A phenylalanine on a loop, beside a strand rich in valines, marks the site considered here on an LTD domain-containing protein from Vulcanisaeta.

The target sequence, which may be one domain of that protein: MSCSVYLDRRAFSRGEPIYITLINLGNTPVMIGSWQIIDANGRVIYSIEPPQITISPSSSFVVVWFQLDNDGKPIDKGRYRVVWQPMVDGSTLECFSEFFDVL

The starting minibinder, 74 residues long: MSLEERAREVMRRIVEIARRFLRERGMEDYLDKLKRNGFAENIFAYPPDGRIIVHSNLLPEDLKEEIERELGLR

Folding the sequences together gives this model.
Amino acid sequence: MSCSVYLDRRAFSRGEPIYITLINLGNTPVMIGSWQIIDANGRVIYSIEPPQITISPSSSFVVVWFQLDNDGKPIDKGRYRVVWQPMVDGSTLECFSEFFDVL
Amino acid sequence: MSLEERAREVMRRIVEIARRFLRERGMEDYLDKLKRNGFAENIFAYPPDGRIIVHSNLLPEDLKEEIERELGLR
């Protein structure tokens, strides 16, 4: 396992900022890549292309999601998770957060 | 405090500073833009030195300076 996606809680109030941490668990630098919020059915509700940034082994990268979809609309109550795709030498890793609930 | 907890707390502070700074200047539209694009504020913690670096192409320079000042990074 070369990366981890961490959330500090598994349940959040509607509209509360959600802080998402990528951790490079590998032994080489990785480009942080893109991340998405997906719903319980696997549908992508939010996606963003991050800046071109590389992080060293054991480093963390923190983003914040304001519970808006890509059109700026608040999301519904439900169950979601983060997926993040860092890149190493042209390969793409895939790391998931735990599921979390928006109440 | 773990490295992860520290990075998360710093990002929370950045969000708070940006909200205050932009509201004081009547720039709520710009704050909405940042929220839709994710606050792409970058917090690095390198285990050997533990440095935290703030990156963003979306921040006005005076806001970046205020964040760095409040966090003790300049």

Every structure here is predicted, and every binding outcome is inferred from those predictions without any measurement. Each candidate is compared with the parent sequence, the best design so far, and its swaps are carried forward only if it scores above that parent. Swapped residues always belong to the binder.

Q: What comes of valine in place of Phe39, which rests against target Val64 and Phe66 from the binder's third helix?

A: Predicted affinity falls, and the binder can no longer be placed with confidence. Valine is probably too short to cover this hydrophobic patch.

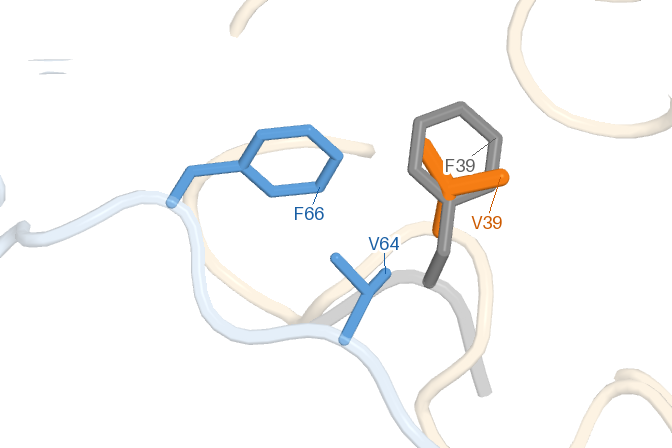
Valine (orange) in place of Phe39 (gray), with target Val64 and Phe66 (blue). In every panel, a dashed line is a polar contact in that particular model; only those that persist from model to model count as bonds in the text.

Q: How does threonine fare in place of Val15, a first-helix residue touching target Phe66?

A: It scores below the parent sequence, with no reliable binding position. The side chains are similar in size, so the likely cost is a hydroxyl in a nonpolar contact.

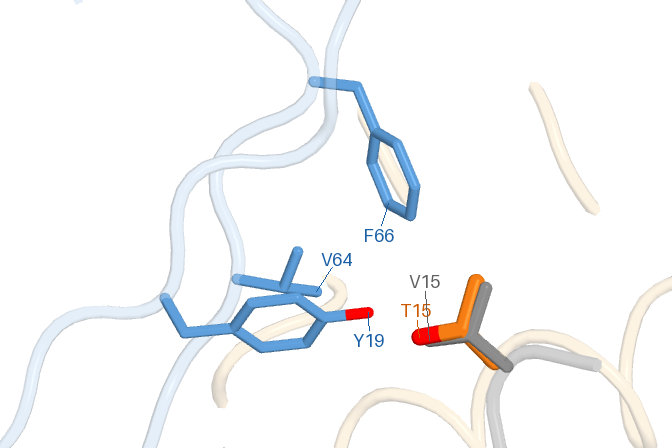
Threonine in place of Val15, with target Tyr19, Val64 and Phe66.

Q: What about lysine in place of Glu4, which touches target Ile23, plus proline in place of Val15, beside target Phe66?

A: The modelled interface deteriorates, and the binder's placement is uncertain. Proline may disrupt the first helix, though the charge reversal could also contribute.

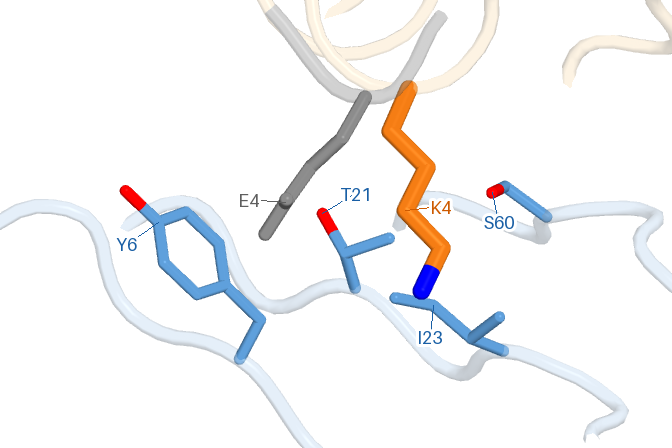
Lysine in place of Glu4, overlaid on the parent's pose, with target Thr21, Ile23 and Ser60.

Q: In the second helix, binder Arg36 touches target Gly72 and hydrogen-bonds through its backbone to target Tyr46. What does aspartate do in its place?

A: Predicted affinity decreases, and no dependable complex emerges. A short, acidic side chain may suit the loop around target Asp71 poorly.

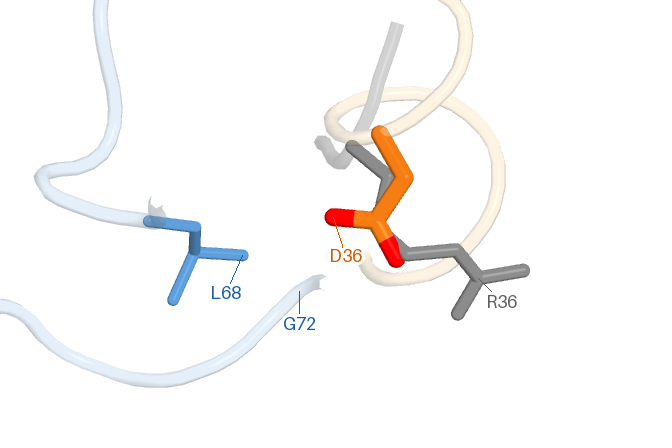
Aspartate in place of Arg36, with target Leu68 and Gly72.

Q: What follows from glutamate in place of Pro48, a first-strand residue with no lasting target contact?

A: A large predicted gain makes this the parent sequence. Glu48 has no consistent partner either, but the binder shifts. Its Glu4 reaches target Ser60, and its Arg8 trades packing against target Asp8 for contact with target Val62 and a hydrogen bond to target Thr21. Binder Gly38 loses its backbone bond to target Tyr46. The benefit seems indirect, perhaps because removing proline frees the strand.

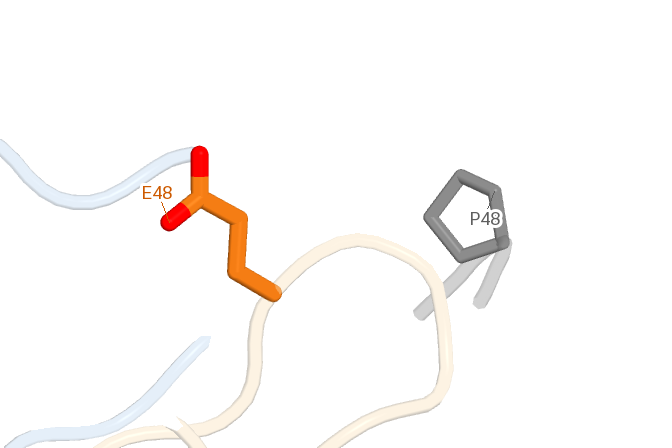
Glutamate in place of Pro48, with the old binder overlaid on the new pose.

Q: Binder Met11 lies against target Tyr19, Val62 and Val64, and binder Val15 against target Tyr19, Val64 and Phe66. What happens with alanine in place of Met11 and threonine in place of Val15?

A: Predicted affinity falls sharply, leaving no trustworthy pose. Both swaps probably erode the helix's hydrophobic face, in shares that cannot be separated.

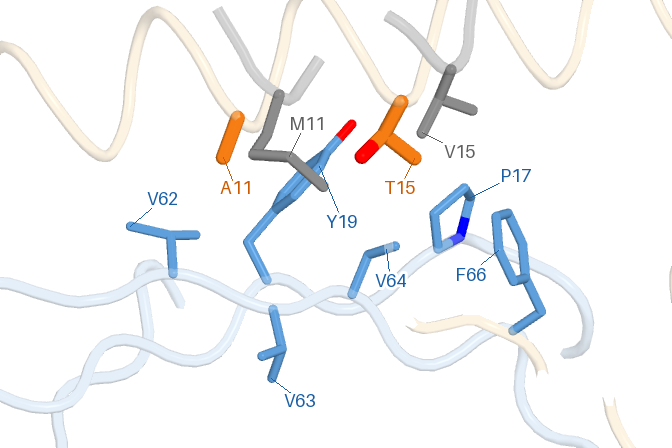
Alanine in place of Met11 and threonine in place of Val15, with target Tyr19, Val62, Val64 and Phe66.

Q: Binder Phe44 touches target Pro51, Ile53 and Phe61, while the backbone of binder Pro47 hydrogen-bonds to target Ser59. What of isoleucine in place of Phe44 with glutamine in place of Pro47?

A: Predicted affinity is about level, and neither swap is kept. Isoleucine loses target Ile53, while glutamine adds hydrogen bonds to target Ser58 and Ser60. The binder's first helix loses contact with target Val64, so polar gains may offset lost packing.

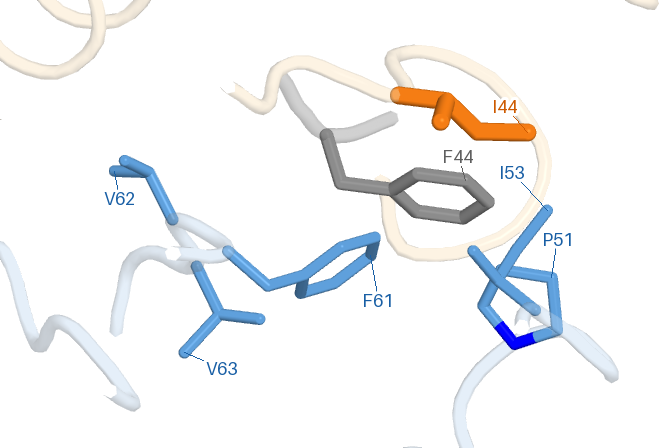
Isoleucine in place of Phe44, with target Pro51, Ile53 and Phe61.

Q: Binder Arg8 forms a salt bridge with target Asp8, hydrogen-bonds to target Thr21 and touches target Tyr6 and Val62. How does leucine fare in its place, alongside tryptophan in place of Ala40, which meets target Trp35 and Tyr46?

A: The candidate scores far below the parent sequence. Leucine touches only target Tyr19, and tryptophan lies against target Val64 and Phe66 instead of alanine's partners. Lost polar bonds and added bulk are both plausible causes.

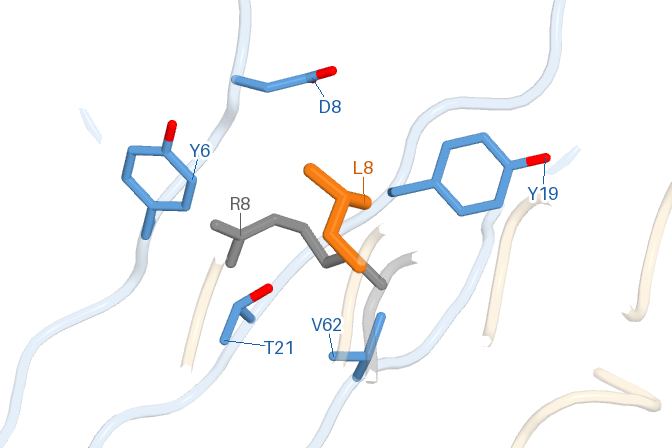
Leucine in place of Arg8, with target Asp8, Tyr19 and Thr21.

Q: What results from arginine in place of Ala45, whose backbone pairs with that of target Val62?

A: The predicted loss is large. The pairing disappears, the new arginine only grazes target Ser59, and the binder shifts, breaking the bond from its Arg8 to target Thr21. A long, charged side chain probably fits badly where the strands meet.

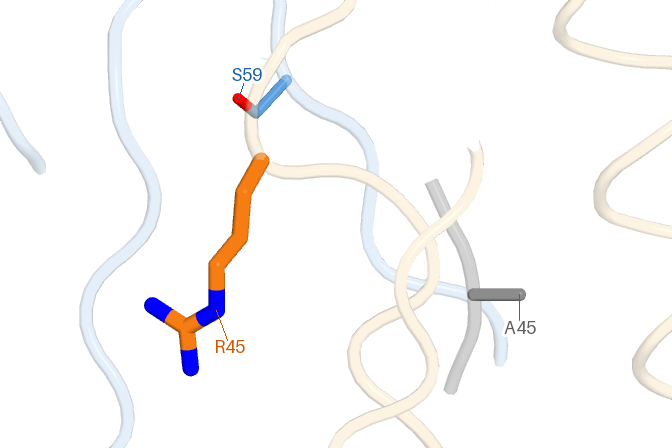
Arginine in place of Ala45 near target Ser59, with the old binder overlaid on the new pose.

Q: What about asparagine in place of Val15, over target Tyr19, Val64 and Phe66, with phenylalanine in place of binder Tyr46, against target Ile53 and Phe61?

A: Predicted affinity decreases steeply, and the binder finds no convincing position. A polar residue at position 15 is suspect, given the threonine result, but neither swap is tested alone.

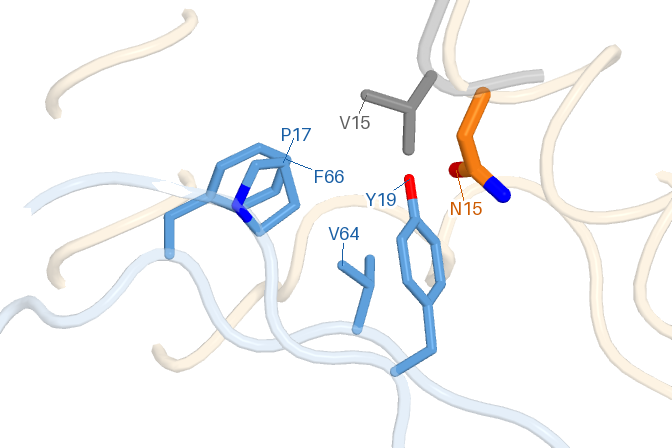
Asparagine in place of Val15, overlaid on the parent's pose, with target Tyr19, Val64 and Phe66.

Q: What comes of glutamine in place of Glu4, which touches target Thr21, Ile23 and Ser60, plus tyrosine in place of Ala40, beside target Trp35 and Tyr46?

A: The modelled interface deteriorates badly. Glutamine keeps only target Ile23, the new tyrosine meets target Ile48 and Pro51, and binder Arg36 loses target Asn70 and Asp71. The ring may be too large for alanine's niche.

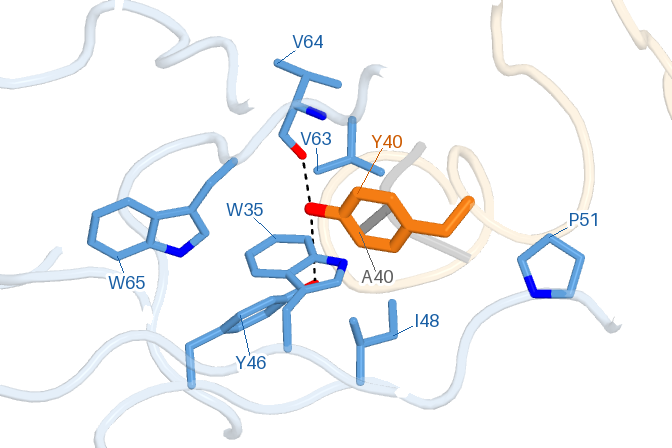
Tyrosine in place of Ala40, with target Trp35, Tyr46, Ile48 and Pro51.

Q: And glutamine alone in place of Glu4, next to target Thr21, Ile23 and Ser60?

A: Predicted affinity is essentially unchanged, and the parent sequence stays. Glutamine retains target Ile23 and Ser60, so the charge seems dispensable. This points to the tyrosine at position 40 as the main cause of the preceding loss.

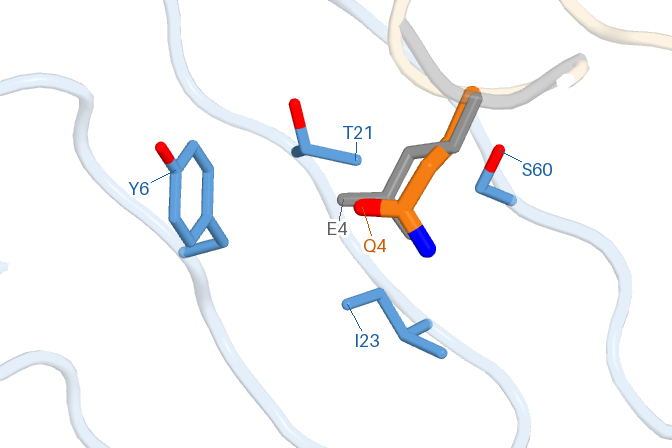
Glutamine in place of Glu4, with target Thr21, Ile23 and Ser60.

Q: How does isoleucine fare in place of binder Tyr46, which leans on target Ile53 and Phe61?

A: It scores far below the parent sequence. Isoleucine merely brushes target Ser59 and Ser60, and binder Arg8 loses its salt bridge. Losing the packing against target Ile53 and Phe61 may loosen the wider interface.

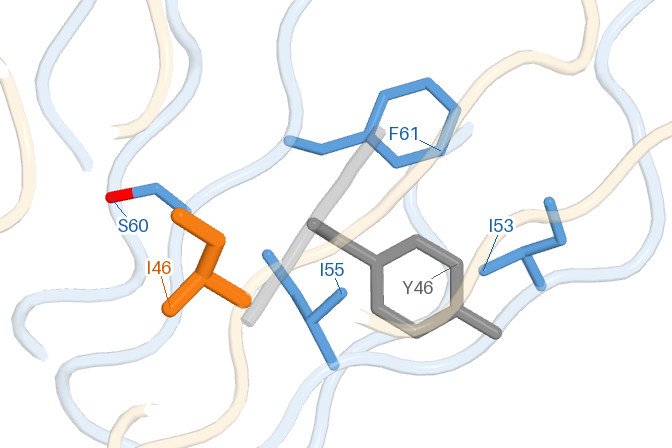
Isoleucine in place of binder Tyr46, with target Ile53, Ser60 and Phe61.

Q: What does histidine do in place of Arg8, the partner of target Asp8 and Thr21?

A: Predicted affinity falls. Histidine touches target Asp8 and Tyr19 without arginine's polar bonds, and binder Arg12 also loses its salt bridge to target Asp8. Histidine probably lacks the necessary reach and charge.

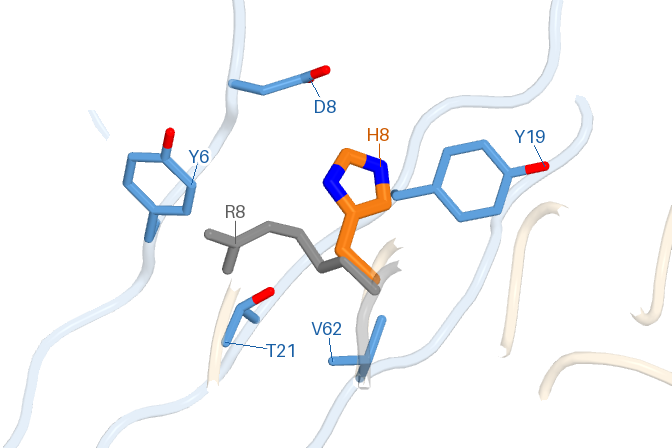
Histidine in place of Arg8, with target Asp8, Tyr19 and Thr21.

Q: What follows from leucine in place of Phe39, against target Val64 and Phe66?

A: The result is a predicted loss. Leucine keeps only target Phe66, and binder Arg36 loses its hydrogen bonds to target Tyr46 and Asn70. As with valine, hydrophobicity alone seems a poor substitute for the broad ring.

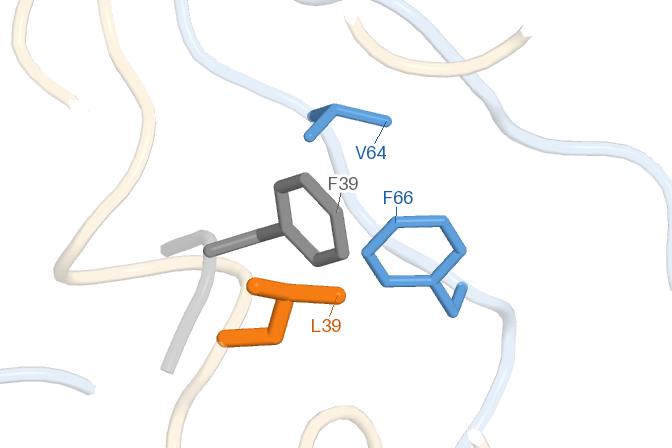
Leucine in place of Phe39, with target Val64 and Phe66.

Q: What happens with valine in place of Ala45 and alanine in place of Pro47, where the backbone bonds to target Val62 and Ser59, respectively?

A: Predicted affinity rises, and both swaps enter the parent sequence. Val45 keeps its pairing, Ala47 pairs with the backbone of target Ser60, and binder Glu48 gains hydrogen bonds to target Ser56 and Ser59, though binder Glu41 loses target Glu49. Alanine has the backbone NH that proline lacks, which may extend the strand pairing, but valine could also contribute.

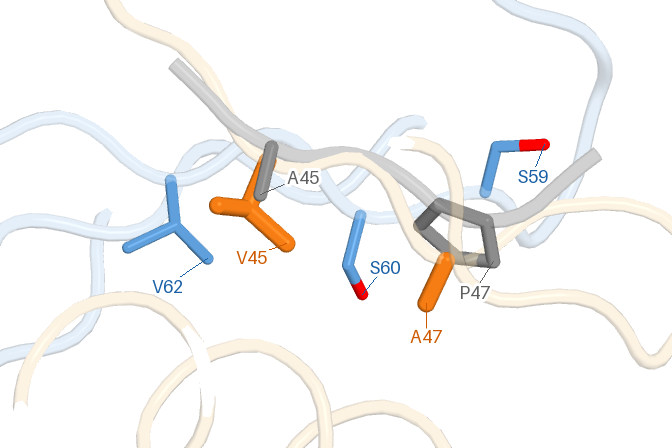
Valine in place of Ala45 and alanine in place of Pro47, with target Ser59, Ser60 and Val62.

Q: What of tryptophan in place of Val45, paired with target Val62, and methionine in place of binder Tyr46, now touching target Phe61?

A: A large predicted loss follows, with no credible placement of the binder. Bulk at position 45 may obstruct pairing, as arginine appears to, though methionine's part is unknown.

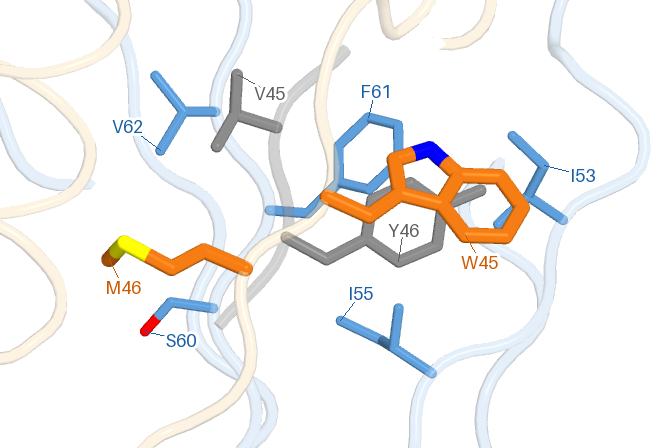
Tryptophan in place of Val45 and methionine in place of Tyr46, overlaid on the parent's pose, with target Phe61 and Val62.

Q: What about isoleucine in place of Lys35, which meets target Phe66 from the second helix, with valine in place of binder Tyr46, against target Phe61?

A: The modelled interface improves, and both swaps are kept. Each retains its partner. Binder Glu48 gains a hydrogen bond to target Ser56 and loses that to target Ser59. Isoleucine may suit the ring of target Phe66 better than lysine does, but neither swap is isolated. Valine holds target Phe61 where the earlier Ile46 does not, perhaps because the neighbouring strand residues now differ.

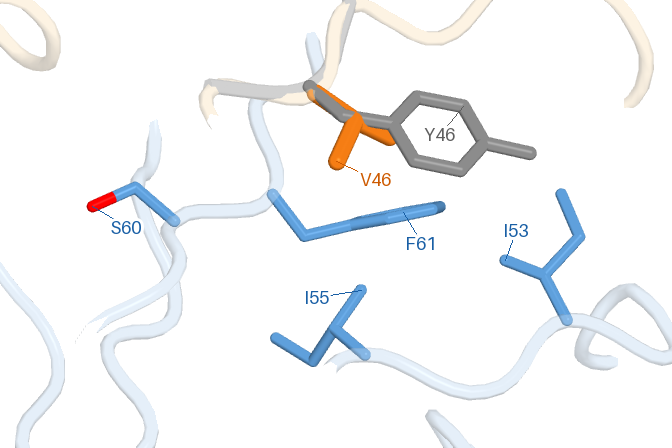
Valine in place of binder Tyr46, with target Ile53 and Phe61.

Q: What comes of isoleucine in place of Ala7, which just grazes target Val62, plus leucine in place of Phe39, over target Val64 and Phe66?

A: Predicted affinity decreases sharply. Isoleucine settles against target Val62 and leucine keeps the ring's partners, but binder Glu4 and Arg8 lose target Thr21. Added bulk at position 7 may displace the first helix, compounding the cost seen with leucine alone.

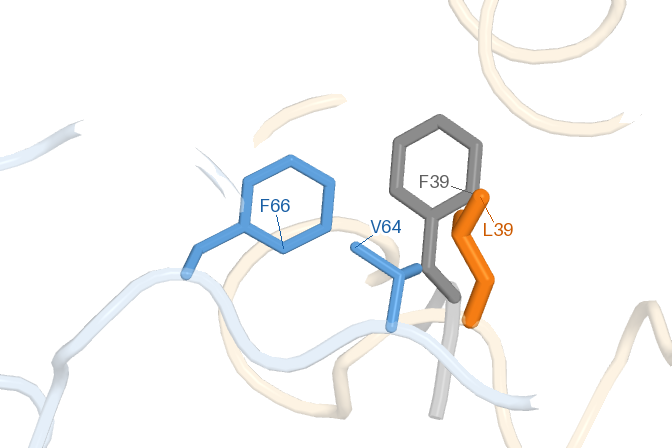
Leucine in place of Phe39, with target Val64 and Phe66.

The best design overall carries Ile35, Val45, Val46, Ala47 and Glu48. It scores far above the start, and its interface is predicted with confidence.

Its sequence: MSLEERAREVMRRIVEIARRFLRERGMEDYLDKLIRNGFAENIFVVAEDGRIIVHSNLLPEDLKEEIERELGLR

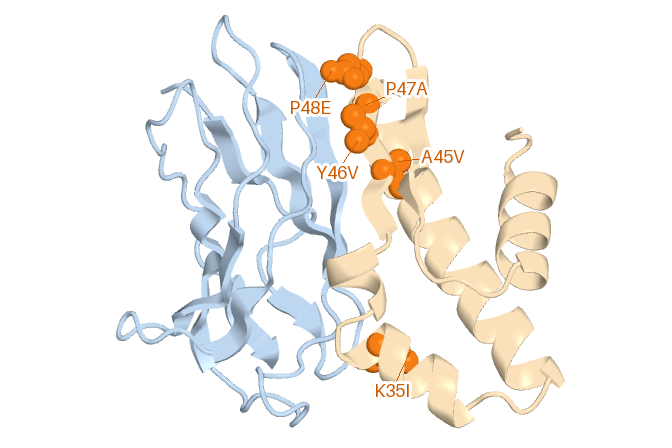
The final complex, with the target pale blue, the binder pale orange and side chains that differ from the start as orange spheres.

The predictions favor a binder that covers target Tyr19, Val62, Val64 and Phe66 with hydrophobic side chains, here Met11, Val15, Ile35 and the ring of Phe39. Beside this patch, they favor arginine at binder position 8, which reaches target Asp8 and Thr21, while position 4 accepts glutamate or glutamine.

They also favor a binder strand that pairs with the backbone of target Ser60 and Val62. The best version has compact residues at 45 and 47, no proline at 47 or 48, and Glu48 bonding to target Ser56. Binder positions 44 and 46 supply nonpolar contact with target Phe61, although the choice at 46 appears to depend on context. The swaps to avoid in these models are polar residues at binder position 15, smaller aliphatic ones at 39, aspartate at 36, shorter replacements for Arg8, and probably bulky side chains at 7, 40 and 45.